Side-chain swaps in a minibinder against BioD

The target is the ATP-dependent dethiobiotin synthetase BioD from Thiotrichaceae.

Target sequence: MKGVFVTGTDTDVGKTWVGQKIIQQLCKNGISVEPRKPIESGWPTDITKSDAWKLAYAANQEEKLDVVCPNRFLAAISPDRAAKIEHKLITIQQLSEECIGSCNSEEDFLYVEGAGGFYSPICSDGLNADLAKALNLPIILIAADKLGCINHTLLSIEAIERCGLNLMGVVLNQIDSQNTDTQNMNNFEDLSEKINYPIISTNDSSTFANNICSWFDH

Starting binder sequence: MSGIDFDDPNDPDAQRVQRIGSFAQSIAYILEKALTADGDEAEDALRRIARIIAYGIERERNP

Predicted starting complex, target first:
């Protein structure tokens, strides 16, 4: 099964925004993308604000939202607790099976976005790491380019490696565009010196998605 | 007469209403985008809406 599991160093690092750009580029390249957000908490009244809808829309599959995101919960907390509040037992096996669904392993590209960070709980019996292991897809790690991101990125990489998963690379996502000429912080350079994985920054919004998509060439 | 049980997550009529509601929100989003689009982008938006409707029709035939 061709595909990727997209995780983050934490919540709100921009996984969905980066994912929309990657999915759009894969589709432009003629790839049949099957997006998944298998479980989402904080489900909004306006569905177009959900992570699941945004990923589905990027893949031209907004009509298949129940396939993209079969598990939706209202409370804006970790999905395992949100599901418990609604009296639902959700397992890693269930999420993995729902992600794969009816995908054609020879023709489809499975794009799965986790919830929160790599070691965040995702359901009743496991973490995002456990779902990633069950799917056994290559990993892309999204990190927000802010103070502390080196620590969070290195910890996440160590966790991914300990799980025996294939990290394809790190996306350093610029969330705050208000940099000054006097600021000497350069997380891209610092991480590049510390890790042996590819790193791509979203600073150049016109090229980063195509560069990330080159990680899937083979 | 008995109606749709929106408290039963497995009620097929409640599921249908939720699906149609999701289609409506998606269609509204696409239409709003088309209001400021050029002719090619507006046609593409209408083609997306047609795809959503066609999917819904097929889903009702094969629930």

All structures and outcomes here come from calculation rather than experiment, so every statement about binding is a prediction.

Round 1 makes the swap p.Ser26Arg in the binder's first helix, where serine hydrogen-bonds to target Trp53. The calculation has no real preference between this variant and the start, so serine stays. Arginine lies against target Trp53 and Leu65 and hydrogen-bonds to the backbone of Glu62 and Glu63, while binder Ile30 and Tyr55 add contacts. These gains may only offset the lost bond and the cost of ordering a long side chain.

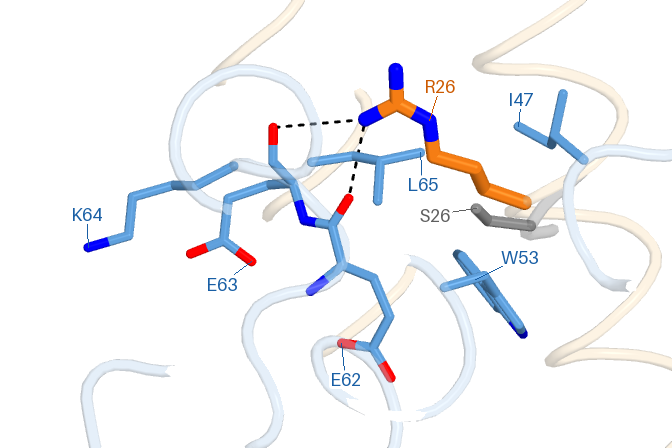
The p.Ser26Arg swap, with the old side chain gray, the new one orange, and target residues including Trp53, Glu62, Glu63 and Leu65 blue. Dashes in these pictures mark polar contacts in a single prediction; some don't hold up in repeat predictions, and the text doesn't count them.

Round 2 tries p.Arg51Leu in the second helix. Binder Arg51 forms salt bridges with target Glu62 and Glu63, hydrogen-bonds to the Asn60 backbone and rests against Asn60 and Glu63. The swap is strongly disfavored relative to the start. No reliable binding arrangement is predicted, probably because leucine offers this acidic loop neither charge nor a side-chain hydrogen bond.

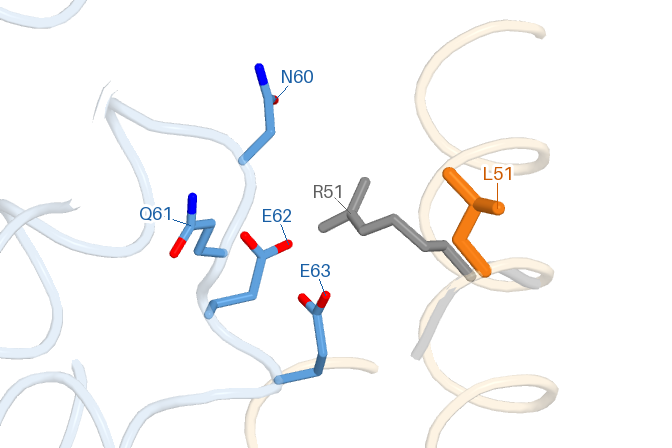
The p.Arg51Leu variant laid onto the earlier design's pose, beside target Asn60, Glu62 and Glu63.

Round 3 moves a turn along the same helix with p.Arg48Asn. The binder's arginine pairs with target Glu62, lies against Tyr57 and Asn60, and hydrogen-bonds to Asn60 and the Tyr57 backbone. The calculation disfavors asparagine by a wide margin and cannot place the binder with confidence. Though polar, asparagine is neutral and likely too short to span these partners.

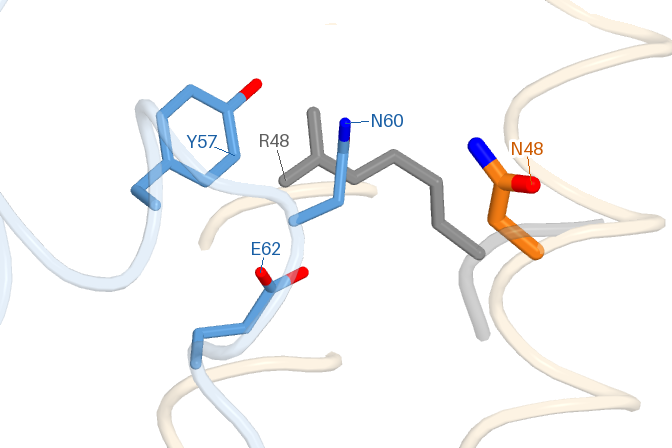
The p.Arg48Asn variant overlaid on the earlier pose, with target Tyr57, Asn60 and Glu62.

In round 4, p.Ile52Lys replaces a second-helix residue that sits against target Glu62 and Glu63. It is heavily disfavored compared with the start, and the modelled complex becomes uncertain. A positive charge might seem suited to glutamates, but this spot may need compact nonpolar packing, and binder Arg48 and Arg51 already supply charge nearby.

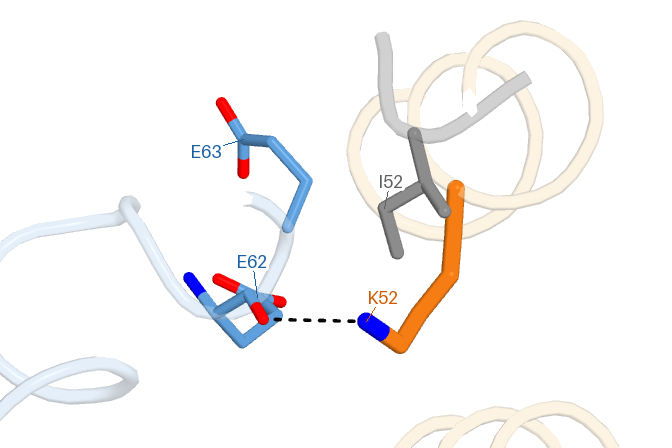
The p.Ile52Lys swap beside target Glu62 and Glu63.

Round 5 tests p.Arg51Phe, exchanging the binder's salt-bridge partner for target Glu62 and Glu63 for an aromatic ring. The calculation strongly disfavors it and finds no dependable placement. Bulk apparently cannot stand in for arginine's polar contacts, and the start remains the best design so far.

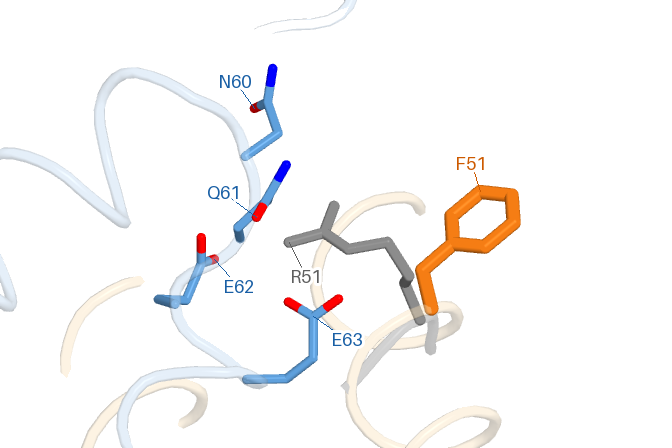
The p.Arg51Phe variant superimposed on the earlier pose, near target Asn60 through Glu63.

Round 6 introduces p.Phe23Tyr in the first helix, where phenylalanine leans on target Glu63. The calculation favors the swap, which is carried forward in the best design so far. Tyrosine only grazes Glu63, so the contacts do not explain the gain. Its hydroxyl may simply suit these polar surroundings better.

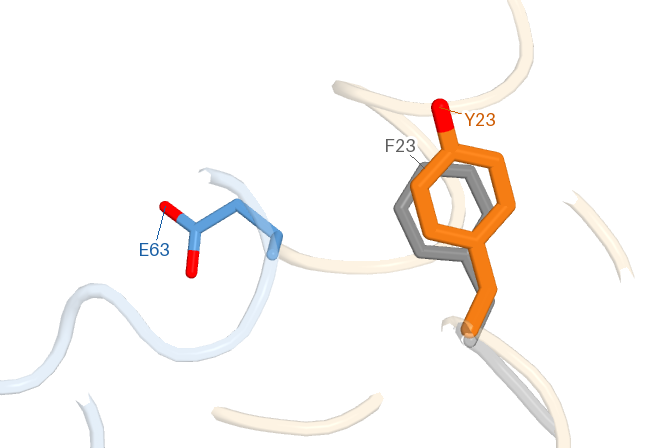
The p.Phe23Tyr swap next to target Glu63.

Round 7 applies p.Arg19Lys to a first-helix residue in marginal contact with target Asp66. This is disfavored against the Tyr23 design, and arginine stays. Lysine touches Asp66 just as lightly. Binder Ser26 shifts its packing from target Glu62 to Trp53, binder Ile30 meets Glu62, and binder Arg48 stops resting on target Asn60. Since charge is conserved, the cost may lie in these indirect shifts.

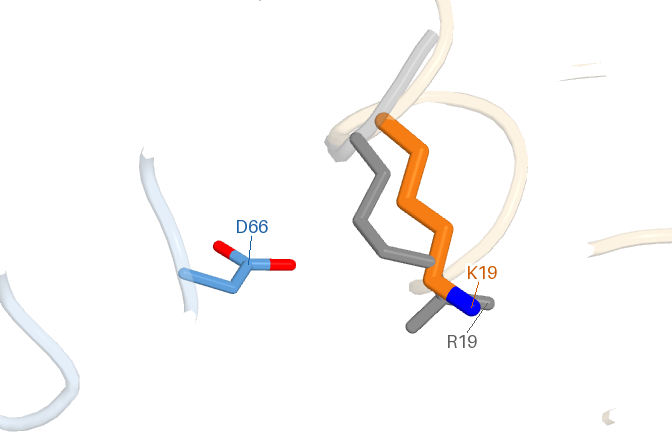
The p.Arg19Lys swap near target Asp66.

Round 8 concerns p.Tyr29Met, at a first-helix ring nestled against target Thr48, Trp53 and Tyr57. The variant is strongly disfavored and set aside. Methionine keeps Thr48 and Trp53 but misses Tyr57, and binder Arg51 loses its hold on target Asn60. New contacts from binder Asn10, Ile30 and Lys33 do not compensate. A broad, rigid ring probably fits this aromatic patch better than a flexible chain.

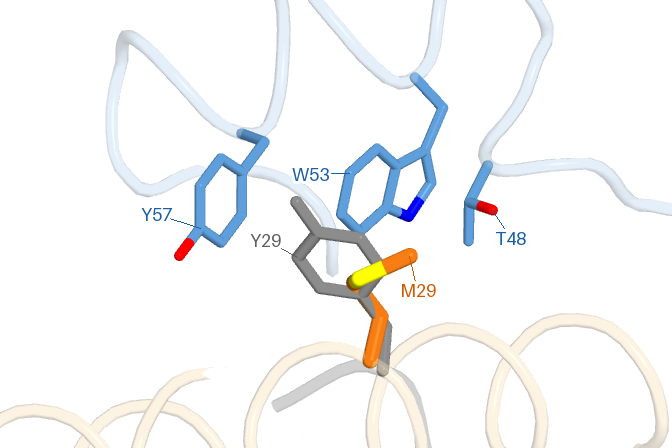
The p.Tyr29Met swap with target Thr48, Trp53 and Tyr57.

Round 9 returns with p.Arg51Met to the binder arginine that engages target Asn60, Glu62 and Glu63. By a large margin, the calculation favors keeping arginine. The variant has no trustworthy predicted pose, which suggests that length and flexibility without charge are not enough.

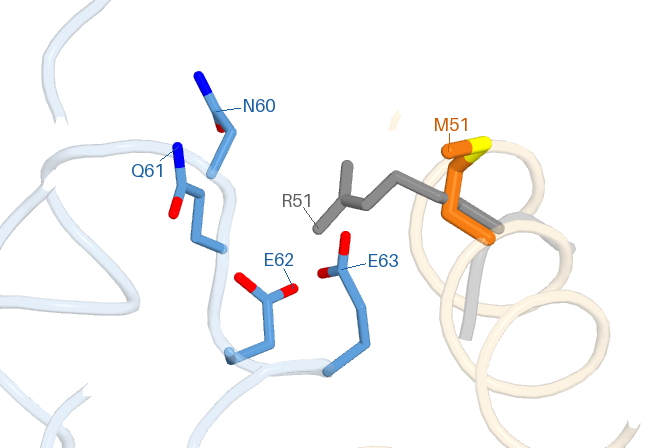
The p.Arg51Met swap facing target Asn60 through Glu63.

In round 10 the swap is p.Gln25Tyr. This first-helix glutamine hydrogen-bonds to the backbone of target Thr45 and Ile47 and also rests on Ile47. Tyrosine is disfavored and is not kept. It retains the Thr45 bond and lies against target Asp46 and Ile47, but the Ile47 backbone bond is gone. An amide can donate and accept through separate atoms, which may match this stretch of backbone better.

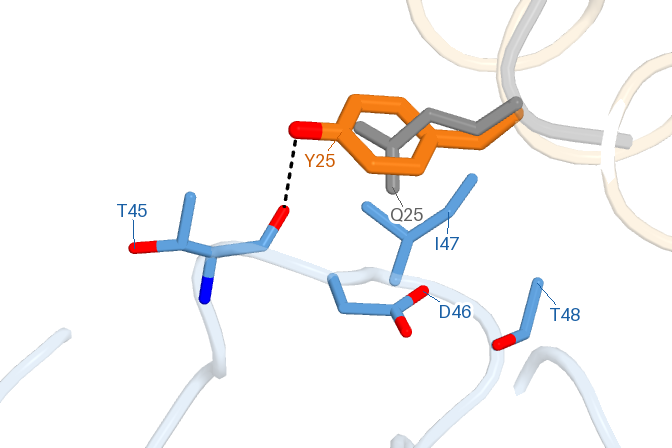
The p.Gln25Tyr swap alongside target Thr45, Asp46 and Ile47.

Round 11 makes p.Arg48Ile, at the binder residue spanning target Tyr57, Asn60 and Glu62. The calculation heavily disfavors it and leaves the binder's placement unresolved. With both a polar and a nonpolar replacement faring poorly, arginine's reach and charge seem to be what matter.

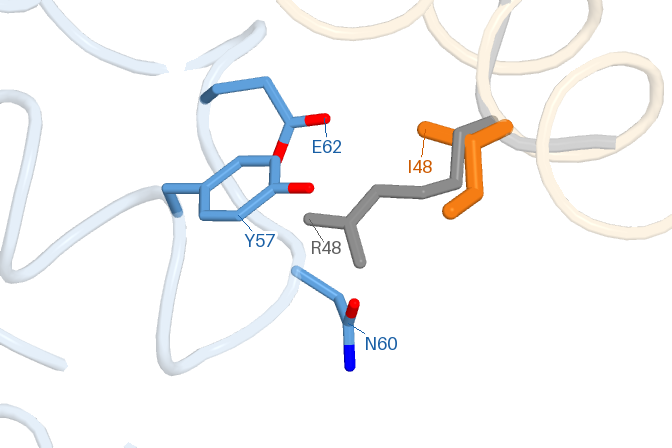
The p.Arg48Ile variant set on the earlier pose, with target Tyr57, Asn60 and Glu62.

Round 12 tries p.Gln25Glu, putting an acid in place of the binder amide that bonds to the backbone of target Thr45 and Ile47. The result is roughly level with the best design so far, which keeps glutamine. Glutamate still touches Ile47 but loses the backbone bonds and approaches the like charge of target Asp46. New packing by binder Ser26 on target Trp53, and by binder Ile30 on target Tyr57 and Glu62, may compensate. Alongside the tyrosine result, this hints that shape matters here as well as hydrogen bonding.

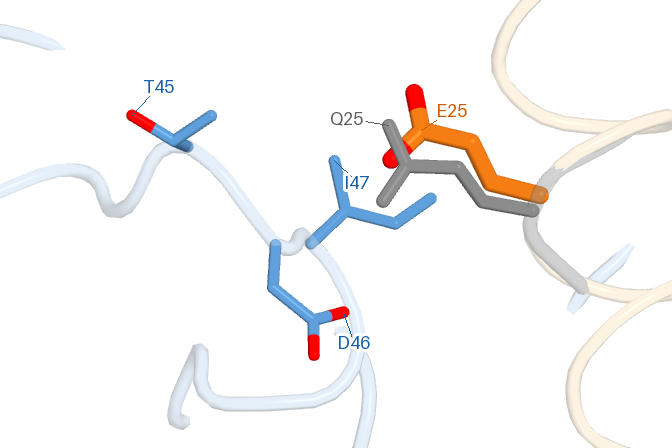
The p.Gln25Glu swap near target Thr45, Asp46 and Ile47.

Round 13 tests p.Arg51Gln at the binder's salt bridges to target Glu62 and Glu63. Glutamine is strongly disfavored, so arginine remains. The new side chain makes no lasting contact with the target. Like leucine, phenylalanine and methionine, it lacks a positive charge, the likeliest common cause.

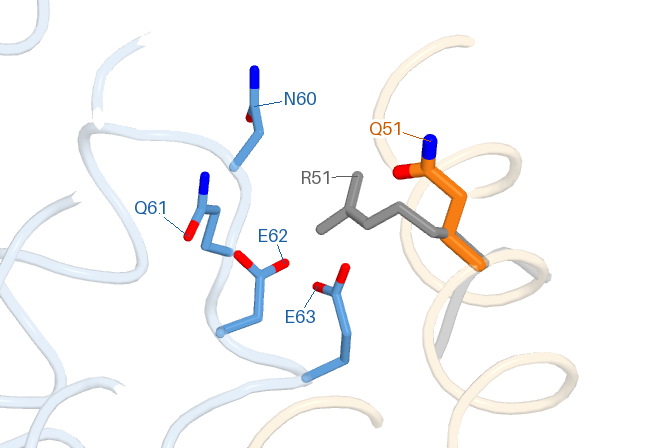
The p.Arg51Gln swap beside target Asn60 through Glu63.

Round 14 brings p.Ser22Asp to the first helix, where serine only brushes target Ile47 and Arg72. The swap is favored by the calculation and joins Tyr23 in the best design so far. Aspartate forms a salt bridge with target Arg72 and fits against Ile47 and Leu65. Binder Gln18 also reaches Arg72, and binder Ile30 meets target Tyr57. The gain plausibly comes from giving an underused position a charge complementary to its neighbor on the target.

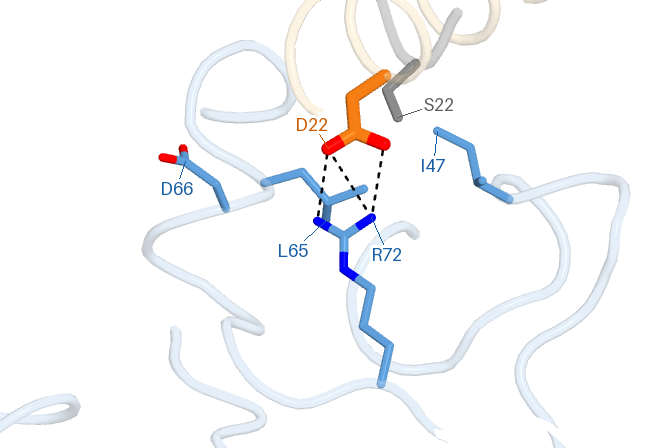
The p.Ser22Asp swap among target Ile47, Leu65, Asp66 and Arg72.

Round 15 examines p.Ala45His, at a second-helix alanine with no consistent target contact. It is neither favored nor disfavored, and alanine stays. Histidine just skims target Tyr57, presumably too lightly to matter.

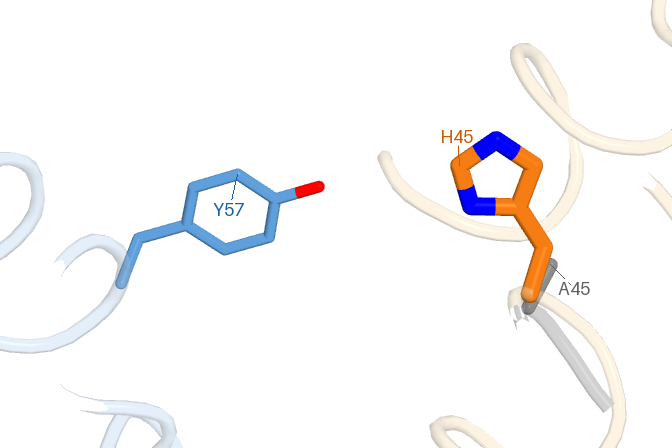
The p.Ala45His swap near target Tyr57.

Round 16 makes p.Ile30Lys in the first helix, where isoleucine now lies against target Tyr57 and Glu62. The calculation strongly disfavors the change. Lysine keeps the Tyr57 contact and forms a salt bridge with Glu62, but binder Tyr23 loses its packing against target Glu63. As at binder position 52, added charge may be poor payment for a branched nonpolar side chain.

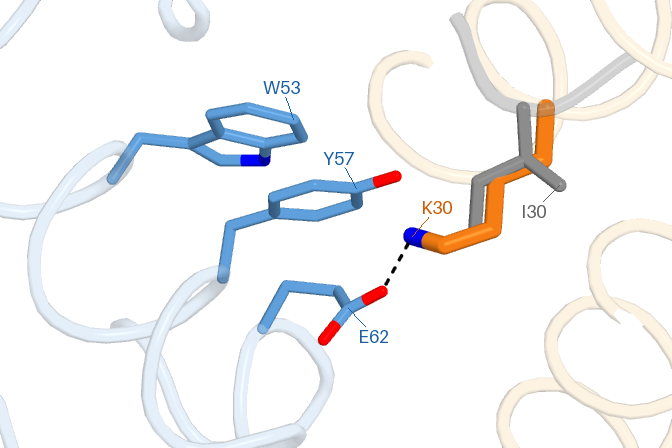
The p.Ile30Lys swap with target Trp53, Tyr57 and Glu62.

The best design overall carries p.Ser22Asp and p.Phe23Tyr. It is strongly favored over the start, and its interface is predicted with confidence.

Final binder sequence: MSGIDFDDPNDPDAQRVQRIGDYAQSIAYILEKALTADGDEAEDALRRIARIIAYGIERERNP

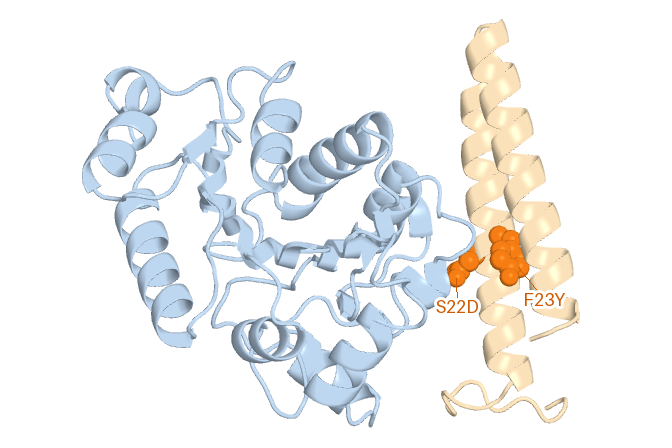
The whole final complex, with the target pale blue, the binder pale orange and the side chains that differ from the start as orange spheres.

Against this target, the predictions favor arginines at binder positions 48 and 51, facing the target loop that holds Asn60, Glu62 and Glu63. They also favor tyrosine at binder position 29 against target Trp53 and Tyr57, isoleucines at binder positions 30 and 52, aspartate at 22 opposite target Arg72, and tyrosine over phenylalanine at 23. Binder Tyr55 and Arg59 extend the modelled interface to target Lys64 and Asp66, though neither is varied.

There is some latitude elsewhere in the binder: position 25 accepts glutamine or glutamate, 26 serine or arginine, and 45 alanine or histidine. The predictions argue most strongly against neutral replacements for Arg48 or Arg51, methionine at 29, and lysine at 30 or 52, and less strongly against tyrosine at 25 or lysine at 19. Complementary charge is favored at particular positions, but a nearby target glutamate is not reason enough to give up nonpolar packing.